Nanobody edits against a PilN domain from Clostridioides difficile

The surface this nanobody covers is largely hydrophobic: an exposed strand, part of a neighboring helix and nearby loops of a PilN domain-containing protein from Clostridioides difficile. All structures and binding effects here are computed estimates, and none has been tested by experiment.

Target sequence: MYDKIPNVINIEGNAKDSSYVGQFLYKLKGLYYFKDVKLHSIKSNAEDSNYTFSMTLYLKEGVLTNE

Starting nanobody: QVQLVESGGGSVQAGGSLRLSCAASGNTSRLLMYGWFRQAPGKEREGVAALARLLGLTYYADSVKGRFTVSLDNAKNTVYLQMNSLKPEDTALYYCAAVKSYNLSKVLEVDGYDYWGQGTQVTVSA

Folding the sequences together gives this model.
Amino acid sequence: MYDKIPNVINIEGNAKDSSYVGQFLYKLKGLYYFKDVKLHSIKSNAEDSNYTFSMTLYLKEGVLTNE
Amino acid sequence: QVQLVESGGGSVQAGGSLRLSCAASGNTSRLLMYGWFRQAPGKEREGVAALARLLGLTYYADSVKGRFTVSLDNAKNTVYLQMNSLKPEDTALYYCAAVKSYNLSKVLEVDGYDYWGQGTQVTVSA
């Protein structure tokens, strides 16, 4: 018996507008491969006028085994 | 322990086309981003195109948009760069790169990638 490896992938990125982060989250939630997508954080970077975001992708089983 | 091997480079006249291949081998199931980079003599290595596996996202440098297309054959673990309408300024050593994470702010940056091929030469004559 072997331990299951969590089917979890992290995404980091930048966006000029926080509304683009919401649109991206919505698009990812619609992809077949993911059973869930959660937004961890959006942080504004006032110096660059950007938002830094991170999300967690919860994969359905078997996605990363090329099947 | 990932190996990347590029192929398909060569010489072509301006306006011509080439398709580069990058075969990934080893522990490849967790590779999430693939990138193509190039380095012309006397210049810094620069990002050309990138592909986010699973996400349906591709990225291109402005200088190649509309001319180059990146794609992935998951079954063969092979990434392609289709280069059309080639110009002399496209002459460079082309590298394949990969990484096991999504950092979407570094898709065309050298430090966004952990694994690198040895490169394949593309020469475009006037």

Numbering runs sequentially along each chain, with no antibody scheme. At the start, the binder's CDR1 rests R30 on target L64 and L32 on target I9. In CDR2, L54 meets target Y33 and V63, L55 meets target F34, and L57 meets target F24. In CDR3, Y102 lies against target I9, I11 and L57, and L104 against target I11 and F24; both form backbone hydrogen bonds with target E12.

Each round edits the best binder so far, called the parent sequence, and is judged against it. Target residues are always labelled as such.

Round 1. Are T28I and N103R together harmful or helpful to the complex? Prediction: helpful. CDR1 position 28 has no lasting target contact either way, and CDR3 position 103 only grazes target E12 before and after. The gains appear elsewhere: R30 hydrogen-bonds to the backbone of target P6, while S105 hydrogen-bonds to target E12 and settles against target G13. Arginine may suit the nearby acidic side chain, but neither edit is tested alone. Both enter the parent sequence.

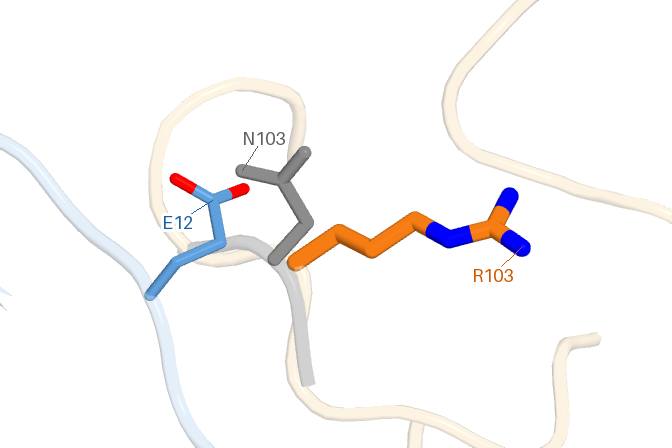
N103R beside target E12, with the old side chain gray, the new one orange and target residues blue. Here and below, any dashes link polar atoms that lie close in one sampled model; the description keeps to bonds found in a majority of the models.

Round 2. Does the M33L, R103N variant show enhanced predicted affinity over the parent sequence? Prediction: no, greatly diminished. The model finds no reliable way to dock it. M33 in CDR1 has no steady target contact, and R103N restores the starting residue near target E12. These sparse contacts do not explain so large a loss, and both edits are dropped.

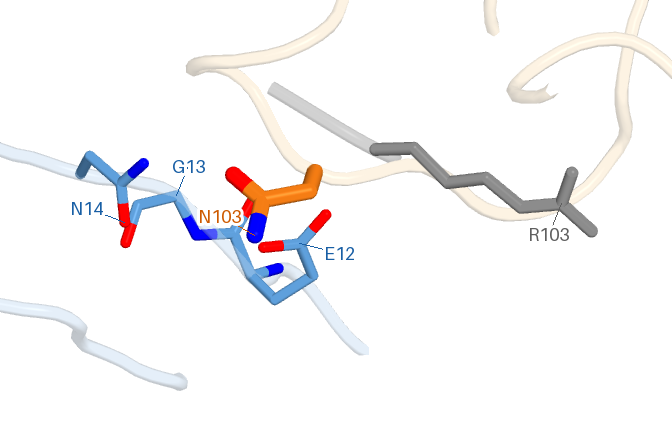
R103N near target E12, G13 and N14, with the variant laid onto the parent's pose.

Round 3. Would R53F with L55E be expected to mature affinity? Prediction: no, the pair erodes it severely. In the parent's CDR2, R53 just brushes target L64 and L55 leans on target F34; the variant has no dependable placement. Burying a carboxylate against an aromatic ring is plausibly costly, though R53F may contribute. Neither is kept.

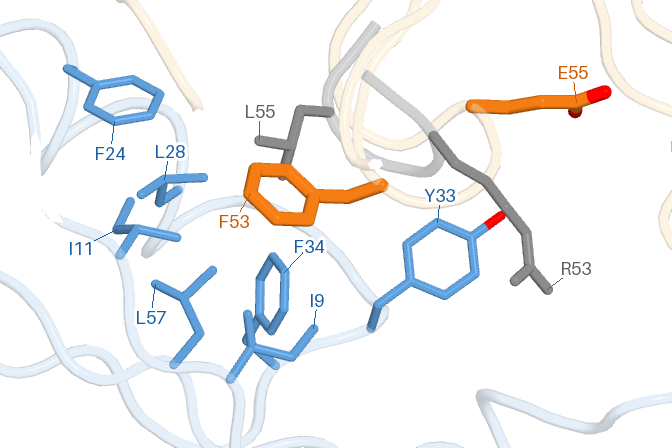
R53F and L55E, shown with target residues including F24, L28, Y33 and F34.

Round 4. Is L104Y modelled as affinity-enhancing, affinity-reducing or affinity-neutral? Prediction: strongly affinity-reducing. L104 fits against target I11 and F24 while its backbone bonds to target E12. With tyrosine, the binding arrangement becomes uncertain. This single edit suggests that the site suits leucine's particular shape, and that a long, rigid ring with a hydroxyl fits poorly. Leucine stays.

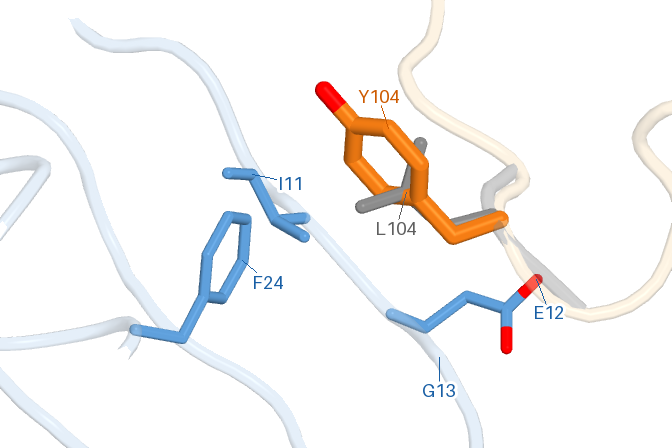
L104Y overlaid on the parent's pose, among target I11, E12, G13 and F24.

Round 5. Are R30K and S101R deleterious to modelled binding? Prediction: yes, deleterious. R30 touches target I5 and L64 and hydrogen-bonds to the backbone of target P6; lysine instead lies against target D3 and K4. In CDR3, arginine loses the faint contact S101 has with target N10. L54 gains target L64, evidently too little to compensate. Lysine keeps the charge but lacks arginine's broad hydrogen-bonding group, which may matter here. The parent sequence stands.

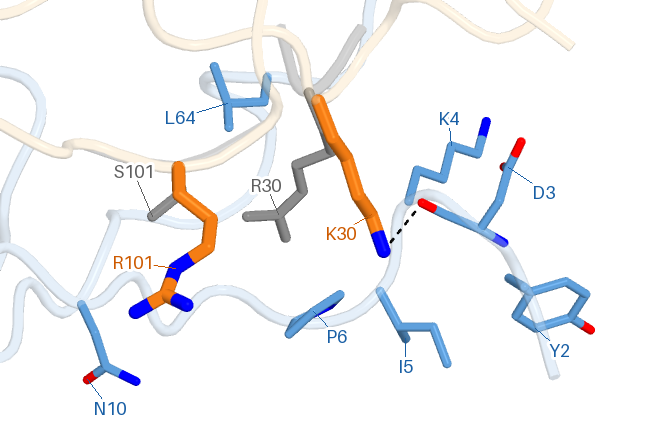
R30K and S101R with target D3, K4, I5, P6, N10 and L64.

Round 6. Is R30K with R53L an upgrade for predicted binding? Prediction: no, a steep downgrade. No convincing complex emerges to replace the one in which R30 bonds to target P6 and R53 skims target L64. Both lysine-30 variants fare poorly, which hints that arginine is preferred, although each carries a second edit. These edits are discarded.

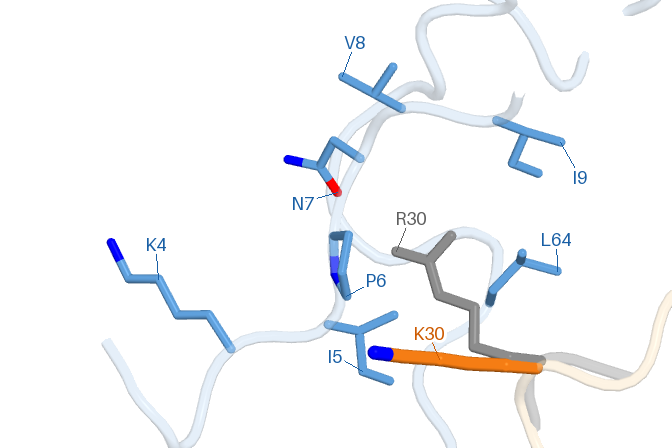
R30K alongside target residues K4 through I9 and L64.

Round 7. Is L32I harmful or helpful to the complex? Prediction: helpful. Both side chains rest on target I9, but the surroundings shift. L54 gains target F34, S101 closes onto target N10, and Y102 adds a backbone hydrogen bond with that same residue. R30 loses its bond to target P6, and binder L57 leaves target F24. Isoleucine branches closer to the backbone, which may seat the loops better along the target strand. L32I joins the parent sequence.

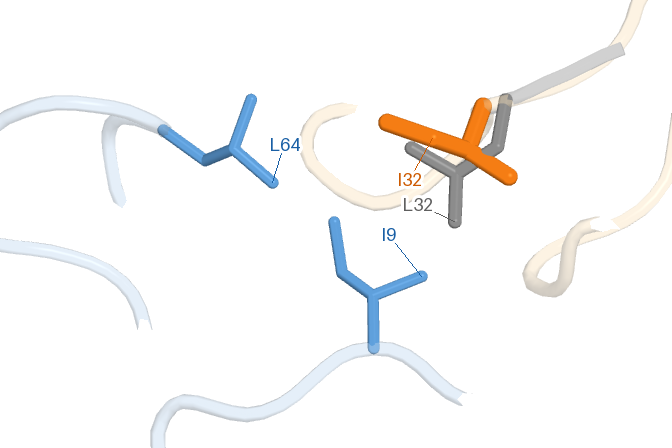
L32I next to target I9 and L64.

Round 8. Do R30L, L55F and R103Y give enhanced predicted affinity? Prediction: no, sharply diminished. The variant cannot be placed with confidence. In the parent, R30 now bonds to the backbone of target V8 and touches target L64; a leucine side chain cannot supply that bond. The edits also enlarge the residue against target F34 and remove the positive charge near target E12. Any of these could matter, and none is retained.

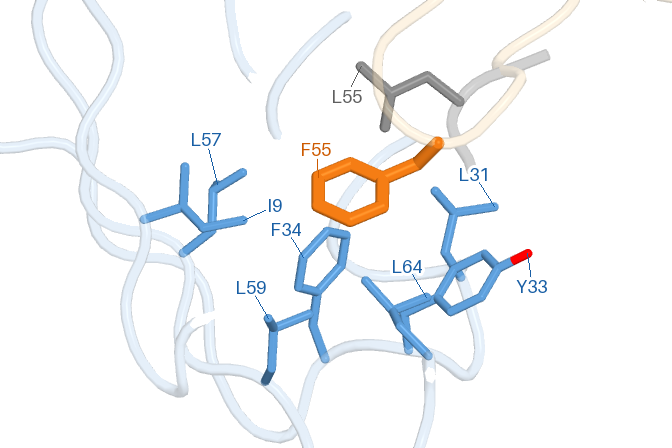
L55F with target residues including L31, Y33, F34 and L57.

Round 9. Would S29G, I32L and L54P count as affinity-maturing in the model? Prediction: no, they erode affinity badly, leaving the docking unresolved. S29 in CDR1 only skirts target L64, T65 and N66, and I32L undoes the previous gain at target I9. L54 spans target Y33, F34, V63 and L64, so proline, shorter and restrictive to the backbone, is a plausible culprit, though not an isolated one. The parent sequence is unchanged.

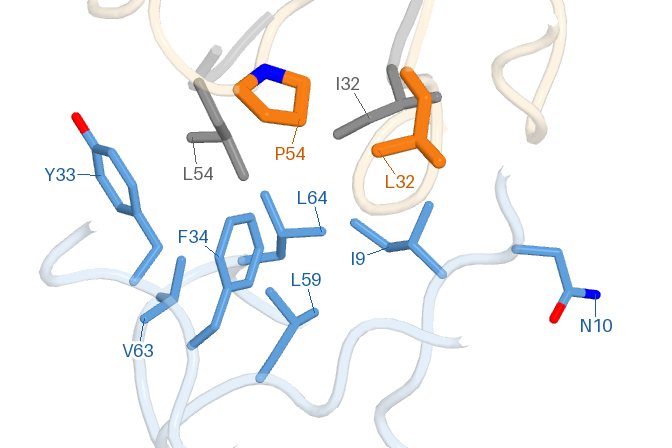
L54P and I32L superposed on the parent's pose, near target I9, Y33, F34, V63 and L64.

Round 10. Are S101F, R103F and L104I together predicted to enhance affinity, reduce it or leave it alone? Prediction: they reduce it greatly. No trustworthy binding geometry remains. Bulky rings replace the small serine against target N10 and the arginine near target E12, while isoleucine reshapes the contact with target I11 and F24. Together they may disturb CDR3's backbone pairing with the strand. All are set aside.

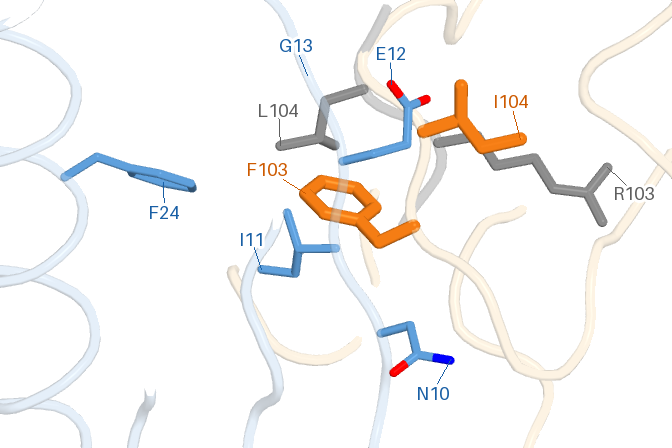
L104I and R103F placed on the parent's pose beside target N10, I11, E12, G13 and F24.

Round 11. Are I32T, L54V and L57M deleterious to computed binding? Prediction: yes, severely. The model no longer settles on a complex. Threonine brings a hydroxyl to the nonpolar contact with target I9, and valine shortens the reach toward target Y33, F34, V63 and L64. Binder L57 has no steady contact to lose, so the other edits seem likelier causes. None carries forward.

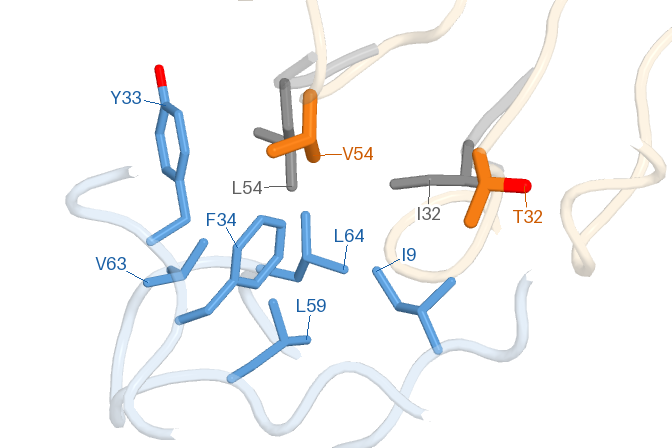
L54V and I32T on the parent's pose, with target I9, Y33, F34, V63 and L64.

Round 12. Is S29R with L104V an upgrade over the parent sequence? Prediction: no, a major downgrade, with no credible docked position. S29 lies lightly against target L64 through N66, where arginine adds bulk and charge. Valine may be too short to fill leucine's place against target I11 and F24, although the edits cannot be separated. Both are left behind.

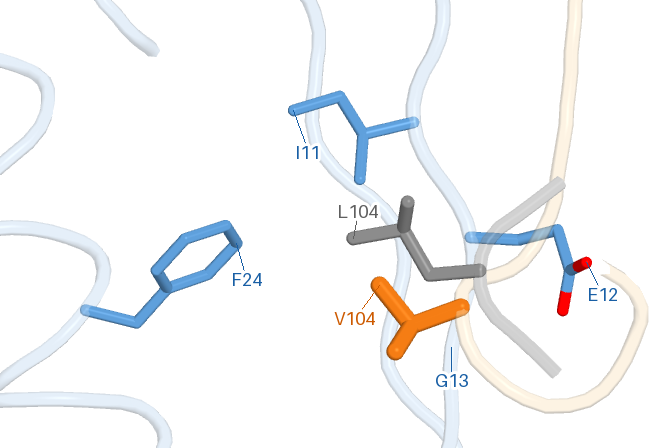
L104V laid onto the parent's pose by target I11, E12, G13 and F24.

Round 13. Do Y102V, R103P and L104Q harm or help the complex? Prediction: they harm it greatly, and its arrangement becomes unclear. Y102 covers target I9, I11 and L57 and pairs with the backbone of target N10 and E12. Valine offers less surface, proline near target E12 may distort that pairing, and glutamine brings a polar amide to target I11 and F24. The parent keeps its CDR3.

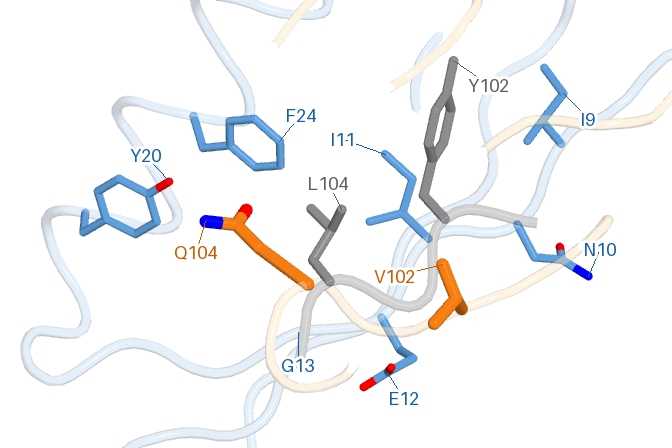
L104Q and Y102V overlaid on the parent's pose, with target I9 through G13, Y20 and F24.

Round 14. Does M33T show enhanced predicted affinity? Prediction: no, much diminished. M33 makes no persistent contact with the target, yet the threonine variant yields no reliable complex. The contacts do not explain this; an indirect effect on the binder's loops is possible. The edit is not adopted in this round.

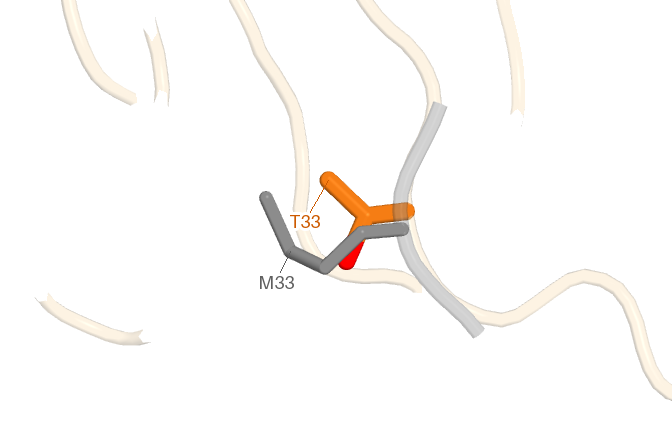
M33T, with no target residue close enough to be drawn.

Round 15. Would R30L, L54G and Y102H be expected to mature affinity? Prediction: no, they erode it heavily. The model is unsure where the variant sits. It gives up arginine's bond to target V8, the whole side chain against target Y33, F34, V63 and L64, and tyrosine's larger ring over target I9, I11 and L57. With every CDR altered, blame cannot be assigned, and the parent sequence holds.

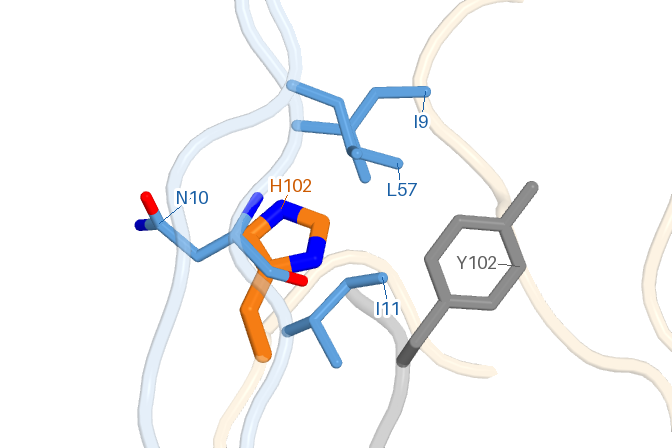
Y102H superposed on the parent's pose near target I9, N10, I11 and L57.

Round 16. Are M33T, K100R and E109S together modelled as affinity-enhancing, affinity-reducing or affinity-neutral? Prediction: affinity-enhancing. Positions 33 and 109 make no steady target contact before or after, and CDR3 position 100 only grazes target I9 as either residue. Elsewhere, S29 now rests on target N66. The contacts say little about the gain. Since M33T alone fares badly, its effect appears to depend on one or both CDR3 edits. All three enter the parent sequence.

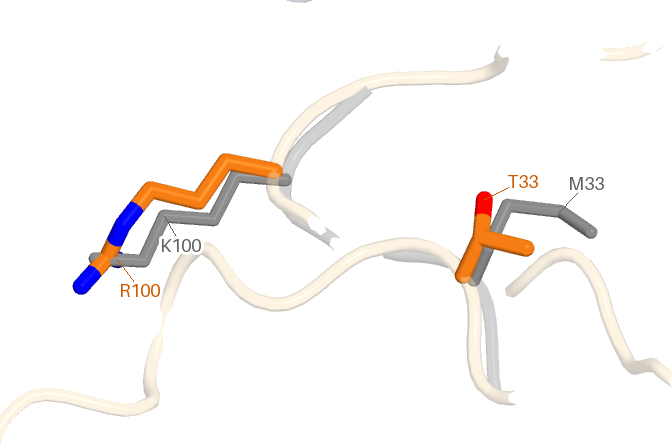
K100R and M33T, with no target residue near enough to appear.

Round 17. Is L54K deleterious to predicted binding? Prediction: yes, highly deleterious. L54 nestles against target Y33, F34 and L64, whereas the lysine variant finds no secure placement. This patch probably needs a well-fitting nonpolar side chain and offers a charged amine little in return. That also fits the losses in variants carrying proline, valine or glycine here. L54 remains.

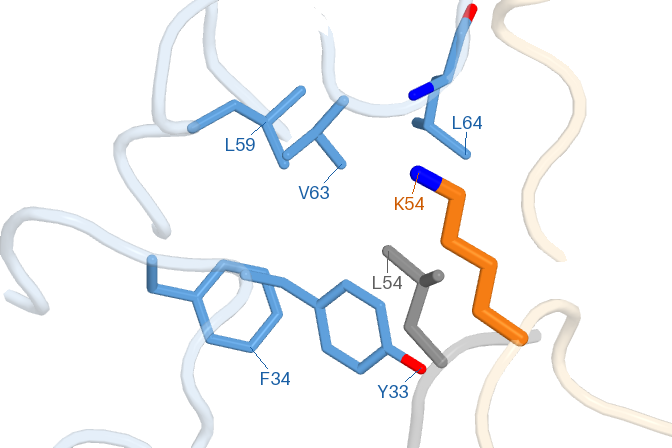
L54K laid onto the parent's pose among target Y33, F34, L59, V63 and L64.

Round 18. Is L55V an upgrade for modelled binding? Prediction: no, a large downgrade. L55 lies against target F34, and with valine the complex is no longer well defined. Both residues are hydrophobic, so this single edit suggests that reach and shape matter as well. Leucine is retained.

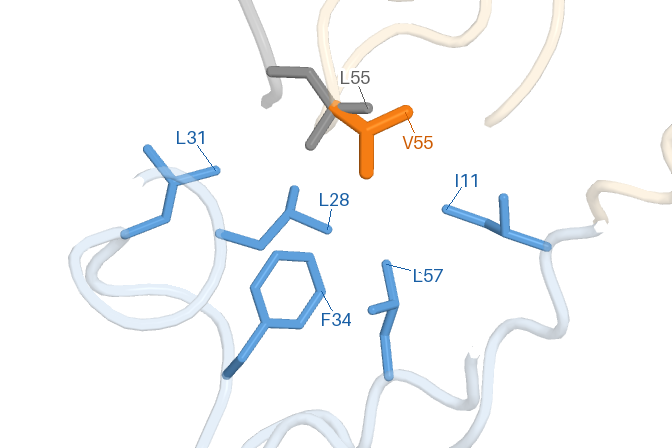
L55V with target I11, L28, L31, F34 and L57.

Round 19. Are G26F, S29D and L55R harmful or helpful to the complex? Prediction: very harmful, with no dependable docking. G26 in CDR1 has no steady target contact, though replacing glycine may constrain the loop. Aspartate adds charge against target N66, and arginine does so against target F34. The shares are unknown, but the loss fits a preference for leucine at 55. The edits are dropped.

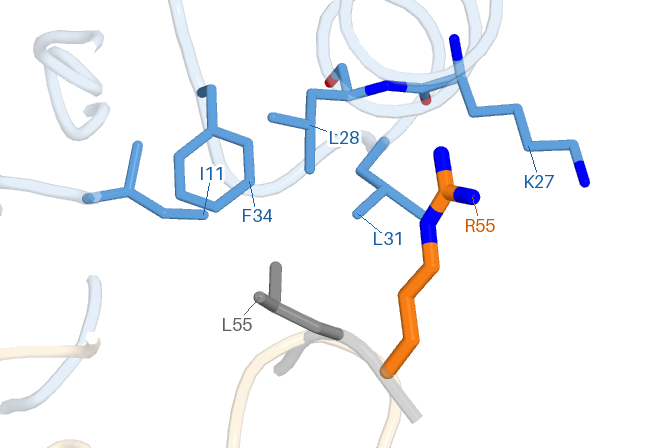
L55R overlaid on the parent's pose near target I11, K27, L28, L31 and F34.

The best design overall comes from round 16 and carries T28I, L32I, M33T, K100R, N103R and E109S. It is predicted to bind far better than the start, with moderate confidence in the modelled interface.

Final sequence: QVQLVESGGGSVQAGGSLRLSCAASGNISRLITYGWFRQAPGKEREGVAALARLLGLTYYADSVKGRFTVSLDNAKNTVYLQMNSLKPEDTALYYCAAVRSYRLSKVLSVDGYDYWGQGTQVTVSA

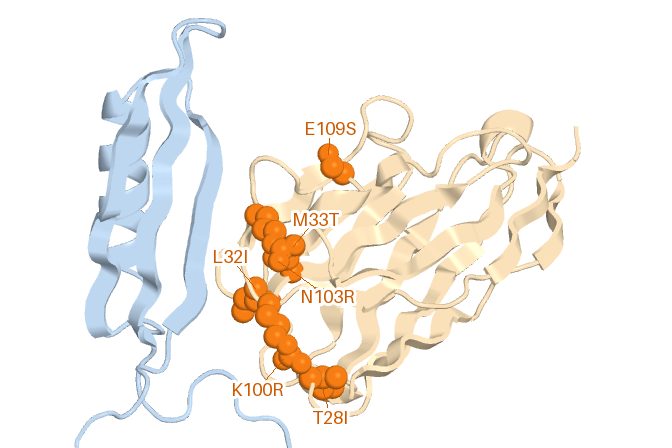
The whole final complex, with the target pale blue, the binder pale orange and side chains that differ from the start as orange spheres.

What does this target want from a binder? The predictions favor a CDR3 that pairs its backbone with target N10 and E12, with aromatic Y102 over target I9, I11 and L57, and L104 against target I11 and F24. Small serines at 101 and 105 lie against target N10 and G13. In CDR2, they favor leucine at 54 against target Y33, F34 and L64, and at 55 against target F34. In CDR1, isoleucine at 32 suits target I9 and L64, R30 hydrogen-bonds to target N7 and the backbone of target V8, and S29 meets target N66.

The clearest things to avoid, from single edits, are charge at 54, a shorter side chain at 55 and a bulky tyrosine at 104. Support for R30 and Y102 is less direct, since they are only changed in combination. The predictions favor keeping the hydrophobic anchors and the strand pairing intact while adjusting the residues around them, and they favor T33 only in company with R100 and S109.